Client: The target is thioredoxin reductase (NADPH) from Bacillaceae: MIENIVTVYISDNCAYCDKLIKTLNNWGIVFEQRNVSLNRDYMKELQEVGIYGTPVTYIRSTGQYILGLQINVMKKALAIE

The starting nanobody, numbered sequentially along its chain, is: EVQLVESGGGLVQAGGFLRLSCELRGSTLNNHAMAWFRQAPGKEREFVAGMANNLYYAEFVKGRFTISRDNAKSTVYLQMSSLKPEDTAIYFCARMKRRFRIYNEEYYDYWGRGTQVTVSS

Backbone model:
Amino acid sequence: MIENIVTVYISDNCAYCDKLIKTLNNWGIVFEQRNVSLNRDYMKELQEVGIYGTPVTYIRSTGQYILGLQINVMKKALAIE
Amino acid sequence: EVQLVESGGGLVQAGGFLRLSCELRGSTLNNHAMAWFRQAPGKEREFVAGMANNLYYAEFVKGRFTISRDNAKSTVYLQMSSLKPEDTAIYFCARMKRRFRIYNEEYYDYWGRGTQVTVSS
Repeated sequence: MIENIVTVYISDNCAYCDKLIKTLNNWGIVFEQRNVSLNRDYMKELQEVGIYGTPVTYIRSTGQYILGLQINVMKKALAIE
Repeated sequence: EVQLVESGGGLVQAGGFLRLSCELRGSTLNNHAMAWFRQAPGKEREFVAGMANNLYYAEFVKGRFTISRDNAKSTVYLQMSSLKPEDTAIYFCARMKRRFRIYNEEYYDYWGRGTQVTVSS
């Protein structure tokens, strides 16, 4: 079974989501995308942890959810220099 | 049983072209991150090119190589051009199981036996 370490929650028509994806790609991070505009269950997943917006970076190894494009937080959480 | 089988290596003169193939047997390519690594004699194995949510290339590639896939044939390709003697190595195909860092070989759980590329000056 394929194990995704990083999951990114995005929505349609979201410029900040596009920037997040580009940033992760530049860092060489492989991730699963979950589009909340296409599947209501994805938004419910976020709401269960108290998050009501996108983009969100979820890191399975630490259980951490990061709302928005928080570069320094993301670098620390993903162990990027 | 999942198996990766590389082919297409050989002897070529500097400036030449080769296309490497990597057939995935026992599974499909769907949603797998795939990569090519290489190992020259006396050196550590290093990342060459990868395919996942994006296309990734090592800095030394400089546009000379292109990674691609054919899902119907369960095959990944490395199109190599402008080959240099420094490109001489065994080229390995690899598949990620833990999808995380495309450049880091520790996240790849299946490896082919490799195919030799030799570039003469």

Consultant: The structures and binding effects here are model predictions, and experiments might show something different.

Client: For the R99L variant, which way does binding to the target move?

Consultant: Upward: predicted binding improves. In the binder's CDR3, R99 packs against target I2, N4 and V30 and hydrogen bonds to N4 and the F31 backbone. Leucine gives up those side-chain bonds but keeps the packing, adds target E3, and preserves the backbone bonds to E3 and I5. A compact hydrophobic group probably suits the surface around I2 and V30 better than a long charged one. R99L enters the parent sequence.

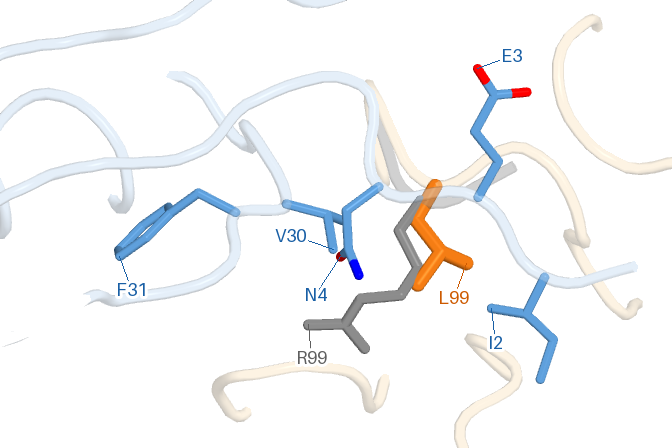
R99L beside target I2, E3, N4, V30 and F31, with the old side chain gray, the new one orange and target residues blue. Only one of the repeated predictions is pictured each time, with dashes for its possible hydrogen bonds; the text follows the consensus of the predictions, so the two can differ.

Client: Describe the change in affinity resulting from R98H/Y103D.

Consultant: Predicted affinity falls. Binder R98 forms a salt bridge with target E3, which histidine only grazes. Binder Y103 lies against target W27 and G28, whereas aspartate finds no lasting contact. Either loss could matter, and the pair doesn't separate them. The parent sequence stays.

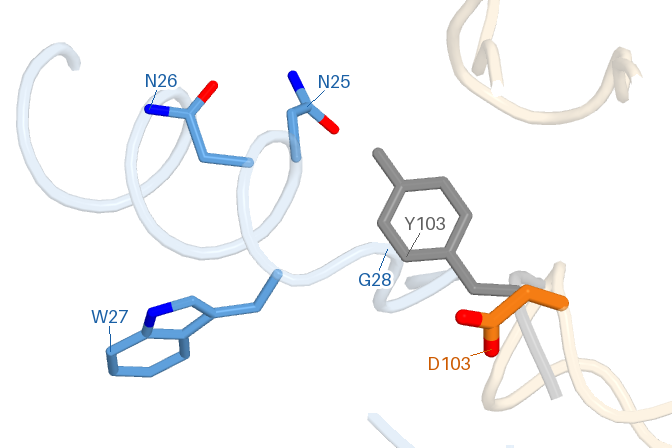
Y103D with target N25, N26, W27 and G28.

Client: Would you expect H32Y/F100I to help this binder engage the target?

Consultant: No, it should hinder engagement severely, and no reliable bound arrangement emerges. In the parent sequence, H32 in CDR1 touches target I2, while F100 in CDR3 rests on target I5, V6 and L78 and shares a backbone bond with V30. Isoleucine may fill that hydrophobic patch poorly, or tyrosine may crowd I2. Neither edit is kept.

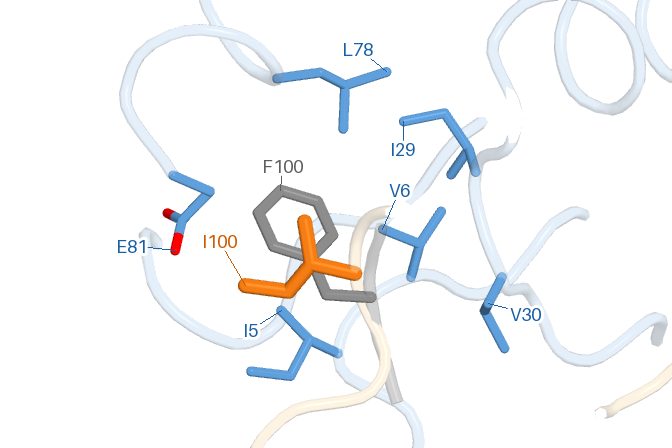
F100I with target I5, V6, I29, V30 and L78.

Client: After L99Y, does binding go down?

Consultant: Yes, it is predicted to go down, so leucine stays. Tyrosine keeps the backbone bonds and the packing on target I2, N4 and V30, but no longer packs against E3. Binder K97 and R98 also lose their bonds to E3. The larger ring may shift this stretch of the loop.

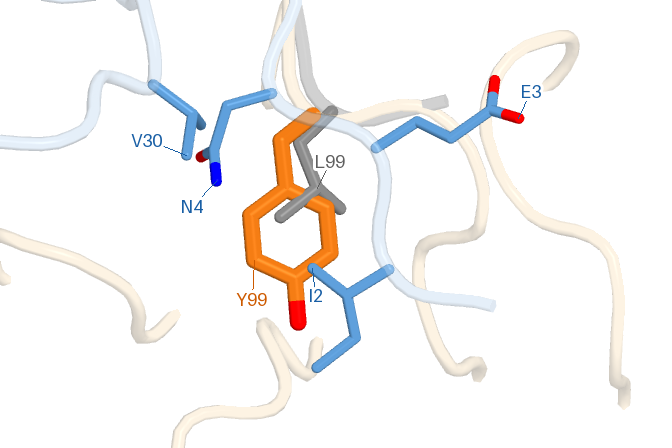
L99Y with target I2, E3, N4 and V30.

Client: How does R101Q alter the interaction between binder and target?

Consultant: The modelled interaction is diminished. Binder R101 hydrogen bonds to the backbone of target A79, near the end of the chain. Glutamine packs against target I29 instead, and the salt bridge from binder R98 disappears too. Arginine's reach and hydrogen-bond donors probably suit that backbone better, and it remains.

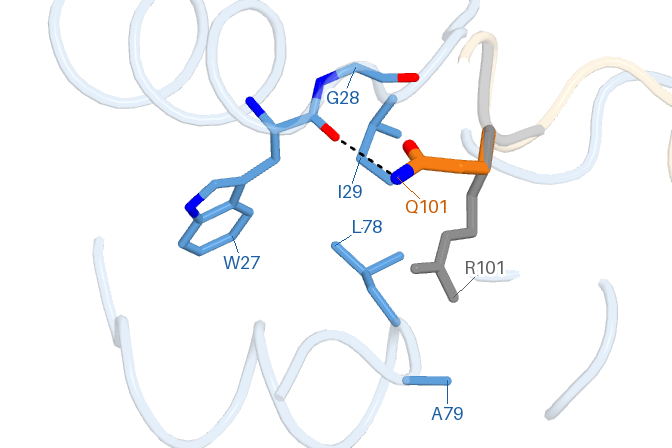
R101Q with target W27, G28, I29, L78 and A79.

Client: Is Y56F an upgrade?

Consultant: No, more of a sidegrade in predicted binding. Y56 in the binder's CDR2 covers target N25 and G28 and hydrogen bonds to the I29 backbone. Phenylalanine loses that bond but retains the packing, suggesting that the ring matters more than its hydroxyl. The parent sequence keeps tyrosine.

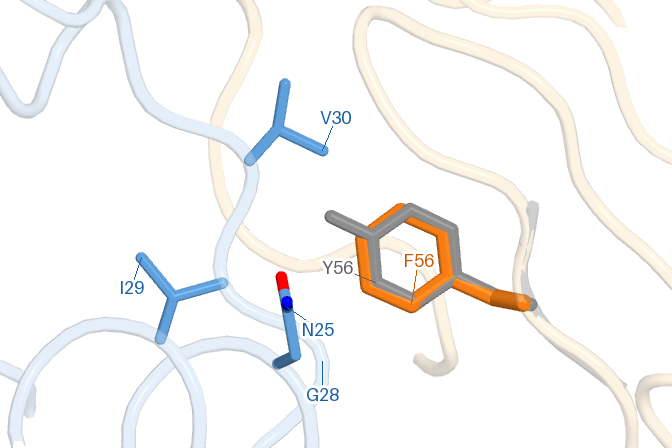
Y56F with target N25, G28, I29 and V30.

Client: In which direction does L99V/Y103P take binding?

Consultant: Sharply downward in the prediction, with no dependable placement on the target. Valine is shorter than the leucine that spans target I2, E3, N4 and V30. Proline removes the ring lying on target W27 and G28 and restricts the loop's backbone. Either could be responsible, and both are dropped.

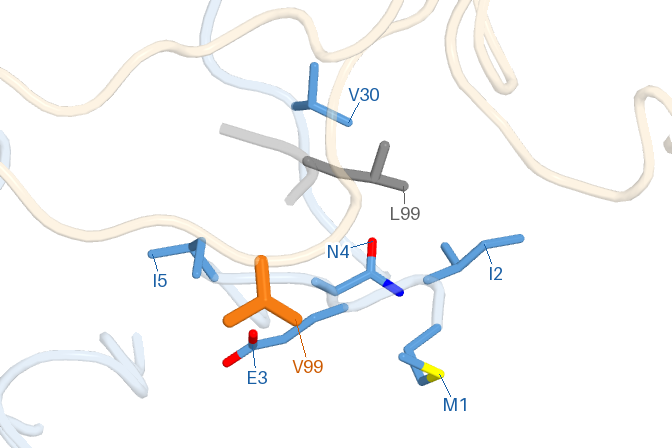
L99V laid onto the parent sequence's pose, with target I2, E3, N4, I5 and V30.

Client: What happens to affinity with Y56R/I102V?

Consultant: Predicted affinity falls steeply. Binder R56 packs on target N25 and bonds to its backbone, but lacks tyrosine's contacts with G28 and I29. In CDR3, V102 keeps isoleucine's backbone bond and packing at target G28, yet no longer reaches V30. Binder N53 also slips off V30. Thinner coverage of this target loop is a plausible cause, though the edits can't be weighed separately. Neither is carried forward.

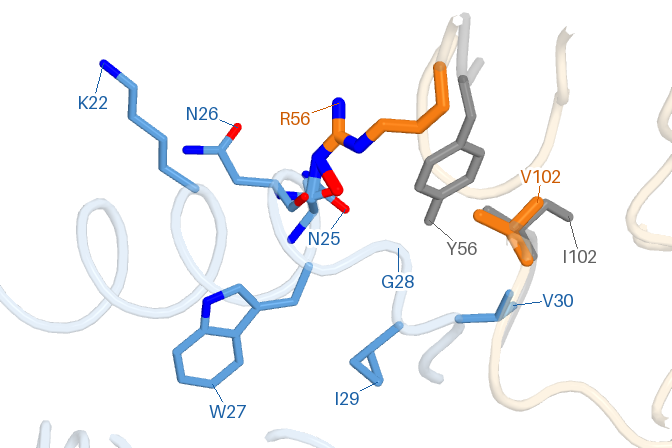
Y56R/I102V with target N25, G28, I29 and V30.

Client: Should F100M help the binder engage?

Consultant: No, it should hinder engagement badly: the binder has no convincing predicted position. This edit stands alone, so the loss traces to position 100. Methionine is hydrophobic but flexible, and probably cannot replace a broad, rigid ring against target I5, V6 and L78. Phenylalanine stays.

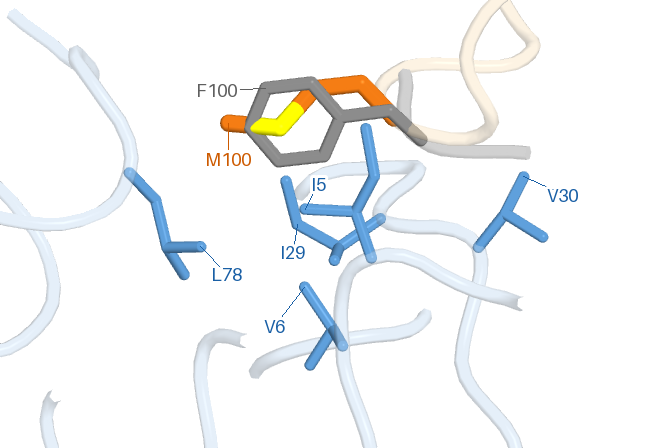
F100M with target I5, V6, I29, V30 and L78.

Client: Does binding drop after F100Y/Y103G?

Consultant: Yes, computed binding drops, and the parent sequence stands. Binder Y100 preserves phenylalanine's contacts and adds a hydrogen bond to the backbone of target L78. Binder G103 loses the packing on target W27 and G28. That missing ring is a reasonable suspect, but a cost from placing a hydroxyl in the hydrophobic patch can't be excluded.

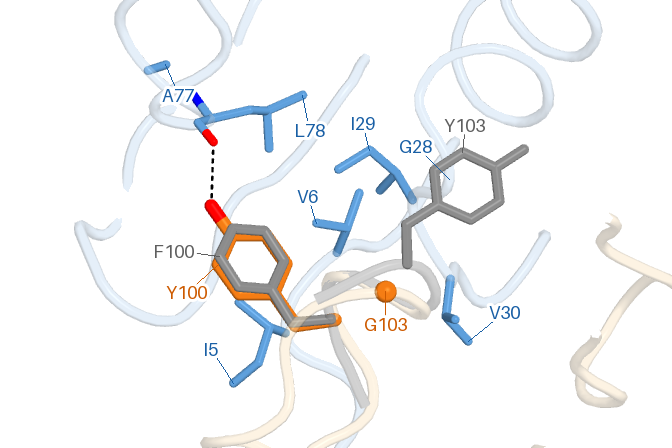
F100Y/Y103G with target I5, V6, G28, I29, V30 and L78.

Client: State how N53L alters the interaction.

Consultant: The predicted interaction is greatly diminished, leaving no trustworthy complex. N53 in the binder's CDR2 packs against target V30 and F31 and hydrogen bonds to the F31 backbone. Leucine is similar in size, but its side chain cannot make that bond, so it may leave a polar backbone group covered and unpaired. Asparagine is retained.

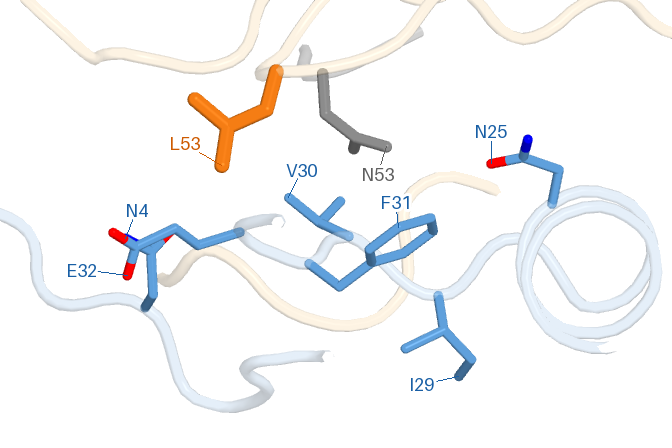
N53L with target N25, I29, V30 and F31.

Client: Does A52V/F100E count as an upgrade?

Consultant: No, a major predicted downgrade, with the binding geometry unresolved. Binder A52 sits against target V30, where valine might be too bulky. Glutamate at binder position 100 would bring a charge to hydrophobic target I5, V6 and L78. That looks unfavorable, though this pair can't assign the blame. Both are discarded.

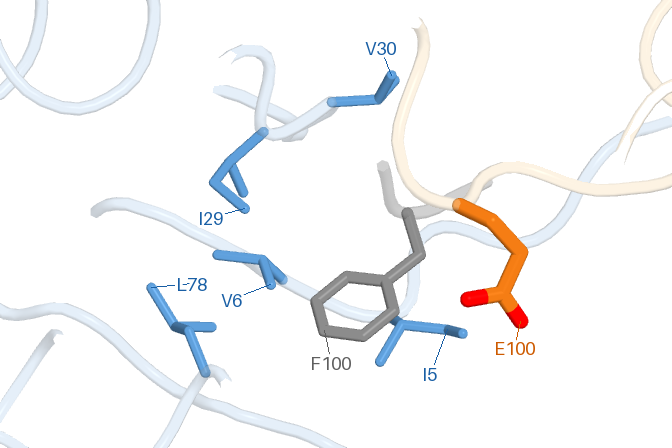
F100E with target I5, V6, I29, V30 and L78.

Client: For N53L/F100W, indicate the direction of any change in binding.

Consultant: Downward: predicted binding deteriorates greatly, without a credible docked structure. N53L, which removes the side-chain bond to target F31, already does this alone. The result therefore says little about whether tryptophan fits against target I5, V6 and L78. The parent sequence is unchanged.

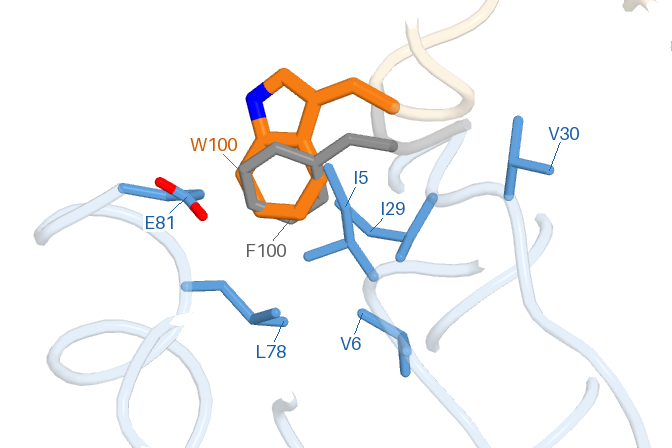
F100W with target I5, V6, I29, V30 and L78.

Client: Describe the effect of F100V on affinity.

Consultant: Predicted affinity falls a long way, and the binder's placement becomes uncertain. Valine is probably too short to span target I5, V6 and L78 as phenylalanine does. Together with F100M, this suggests that the patch needs shape and area as well as hydrophobicity. F100 remains.

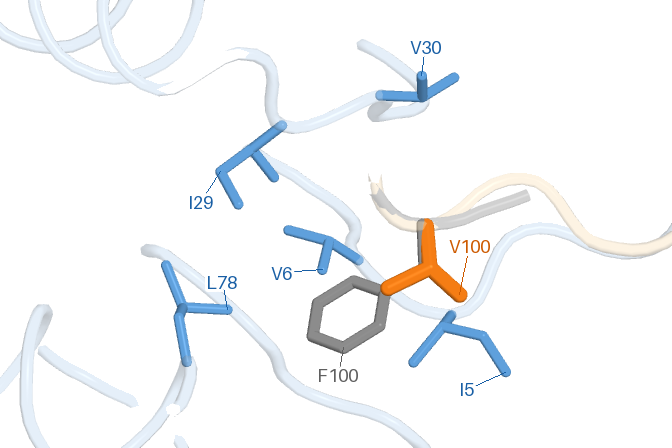
F100V with target I5, V6, I29, V30 and L78.

Client: Would you expect L99S to help engagement?

Consultant: No, it should hinder it. Serine keeps the backbone bonds to target E3 and I5 and still touches V30, but loses the packing on I2, E3 and N4. Binder K97 also loses its backbone bond to E3. With arginine, tyrosine and serine all predicted to be weaker, a medium-sized hydrophobic side chain seems to fit best. Leucine stays.

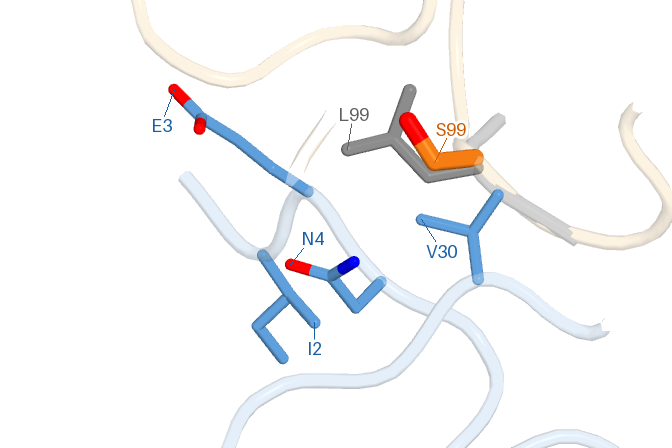
L99S with target I2, E3, N4 and V30.

Client: With R98V, does binding go down?

Consultant: No, it is predicted to go up instead. Binder position 98 trades its salt bridge with target E3 for packing against I5, and binder K97 and L99 lose their backbone bonds to E3. An exposed salt bridge often contributes little because water competes for both charges, so covering I5 may be worth more. Valine also favors the extended backbone shape that suits pairing with the target chain. R98V joins R99L in the parent sequence.

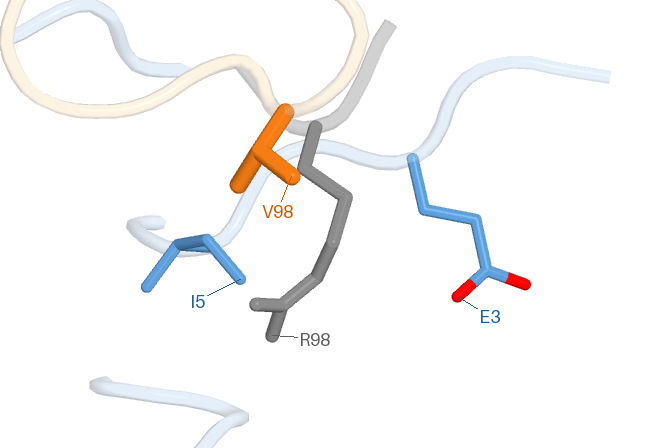
R98V with target E3 and I5.

Client: How does N104D/E105L affect the interaction?

Consultant: The modelled interaction is enhanced, and both edits enter the parent sequence. Neither CDR3 position makes a persistent target contact before or after, so the contacts don't explain the gain. An effect on loop shape is possible, but neither edit can be credited alone.

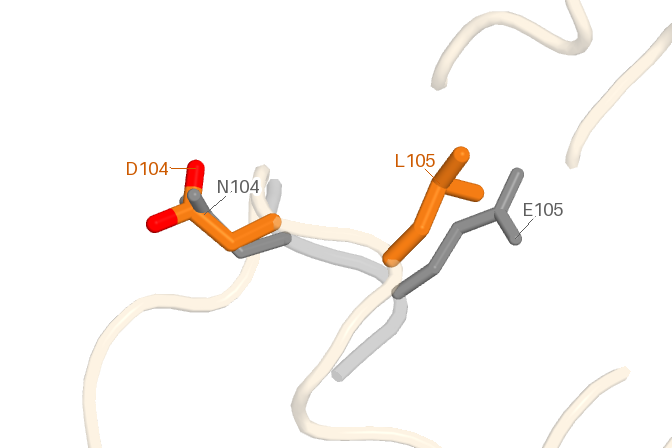
N104D/E105L, with no target residue close enough to be drawn.

Client: Which design is best overall?

Consultant: The one carrying R98V/R99L/N104D/E105L, which has a confidently modelled interface and is predicted to bind far better than the start: EVQLVESGGGLVQAGGFLRLSCELRGSTLNNHAMAWFRQAPGKEREFVAGMANNLYYAEFVKGRFTISRDNAKSTVYLQMSSLKPEDTAIYFCARMKVLFRIYDLEYYDYWGRGTQVTVSS

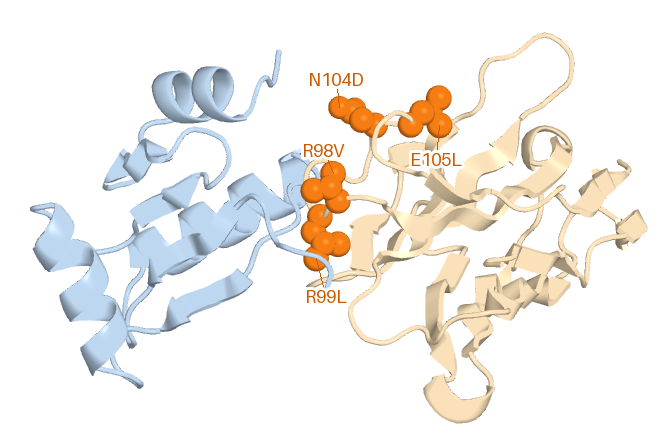
The whole final complex, with the target pale blue, the binder pale orange and side chains that differ from the start as orange spheres.

Client: What does this target want from a binder?

Consultant: The predictions favor a CDR3 that pairs its backbone with target I5, V30 and G28 while covering the nearby hydrophobic side chains. On the binder, that means valine at 98 against target I5, leucine at 99 across I2, N4 and V30, and phenylalanine at 100 on I5, V6 and L78. Arginine at 101 reaches the backbone of target L78 and A79. Isoleucine at 102 and tyrosine at 103 cover the target's W27 to V30 stretch, although their individual importance is less certain because they change only in paired edits.

In CDR2, the predictions favor asparagine at 53 for its bond to the target F31 backbone, and either tyrosine or phenylalanine at 56 over target N25 and G28. Binder A52 against target V30 and binder N54 against target N25 complete that side. D104 with L105 is favored as a pair, for reasons that remain unclear.

The predictions argue most strongly against methionine or valine at binder position 100 and leucine at 53. They also disfavor arginine, tyrosine or serine at 99 and glutamine at 101. A salt bridge to target E3 appears dispensable when packing on I5 takes its place.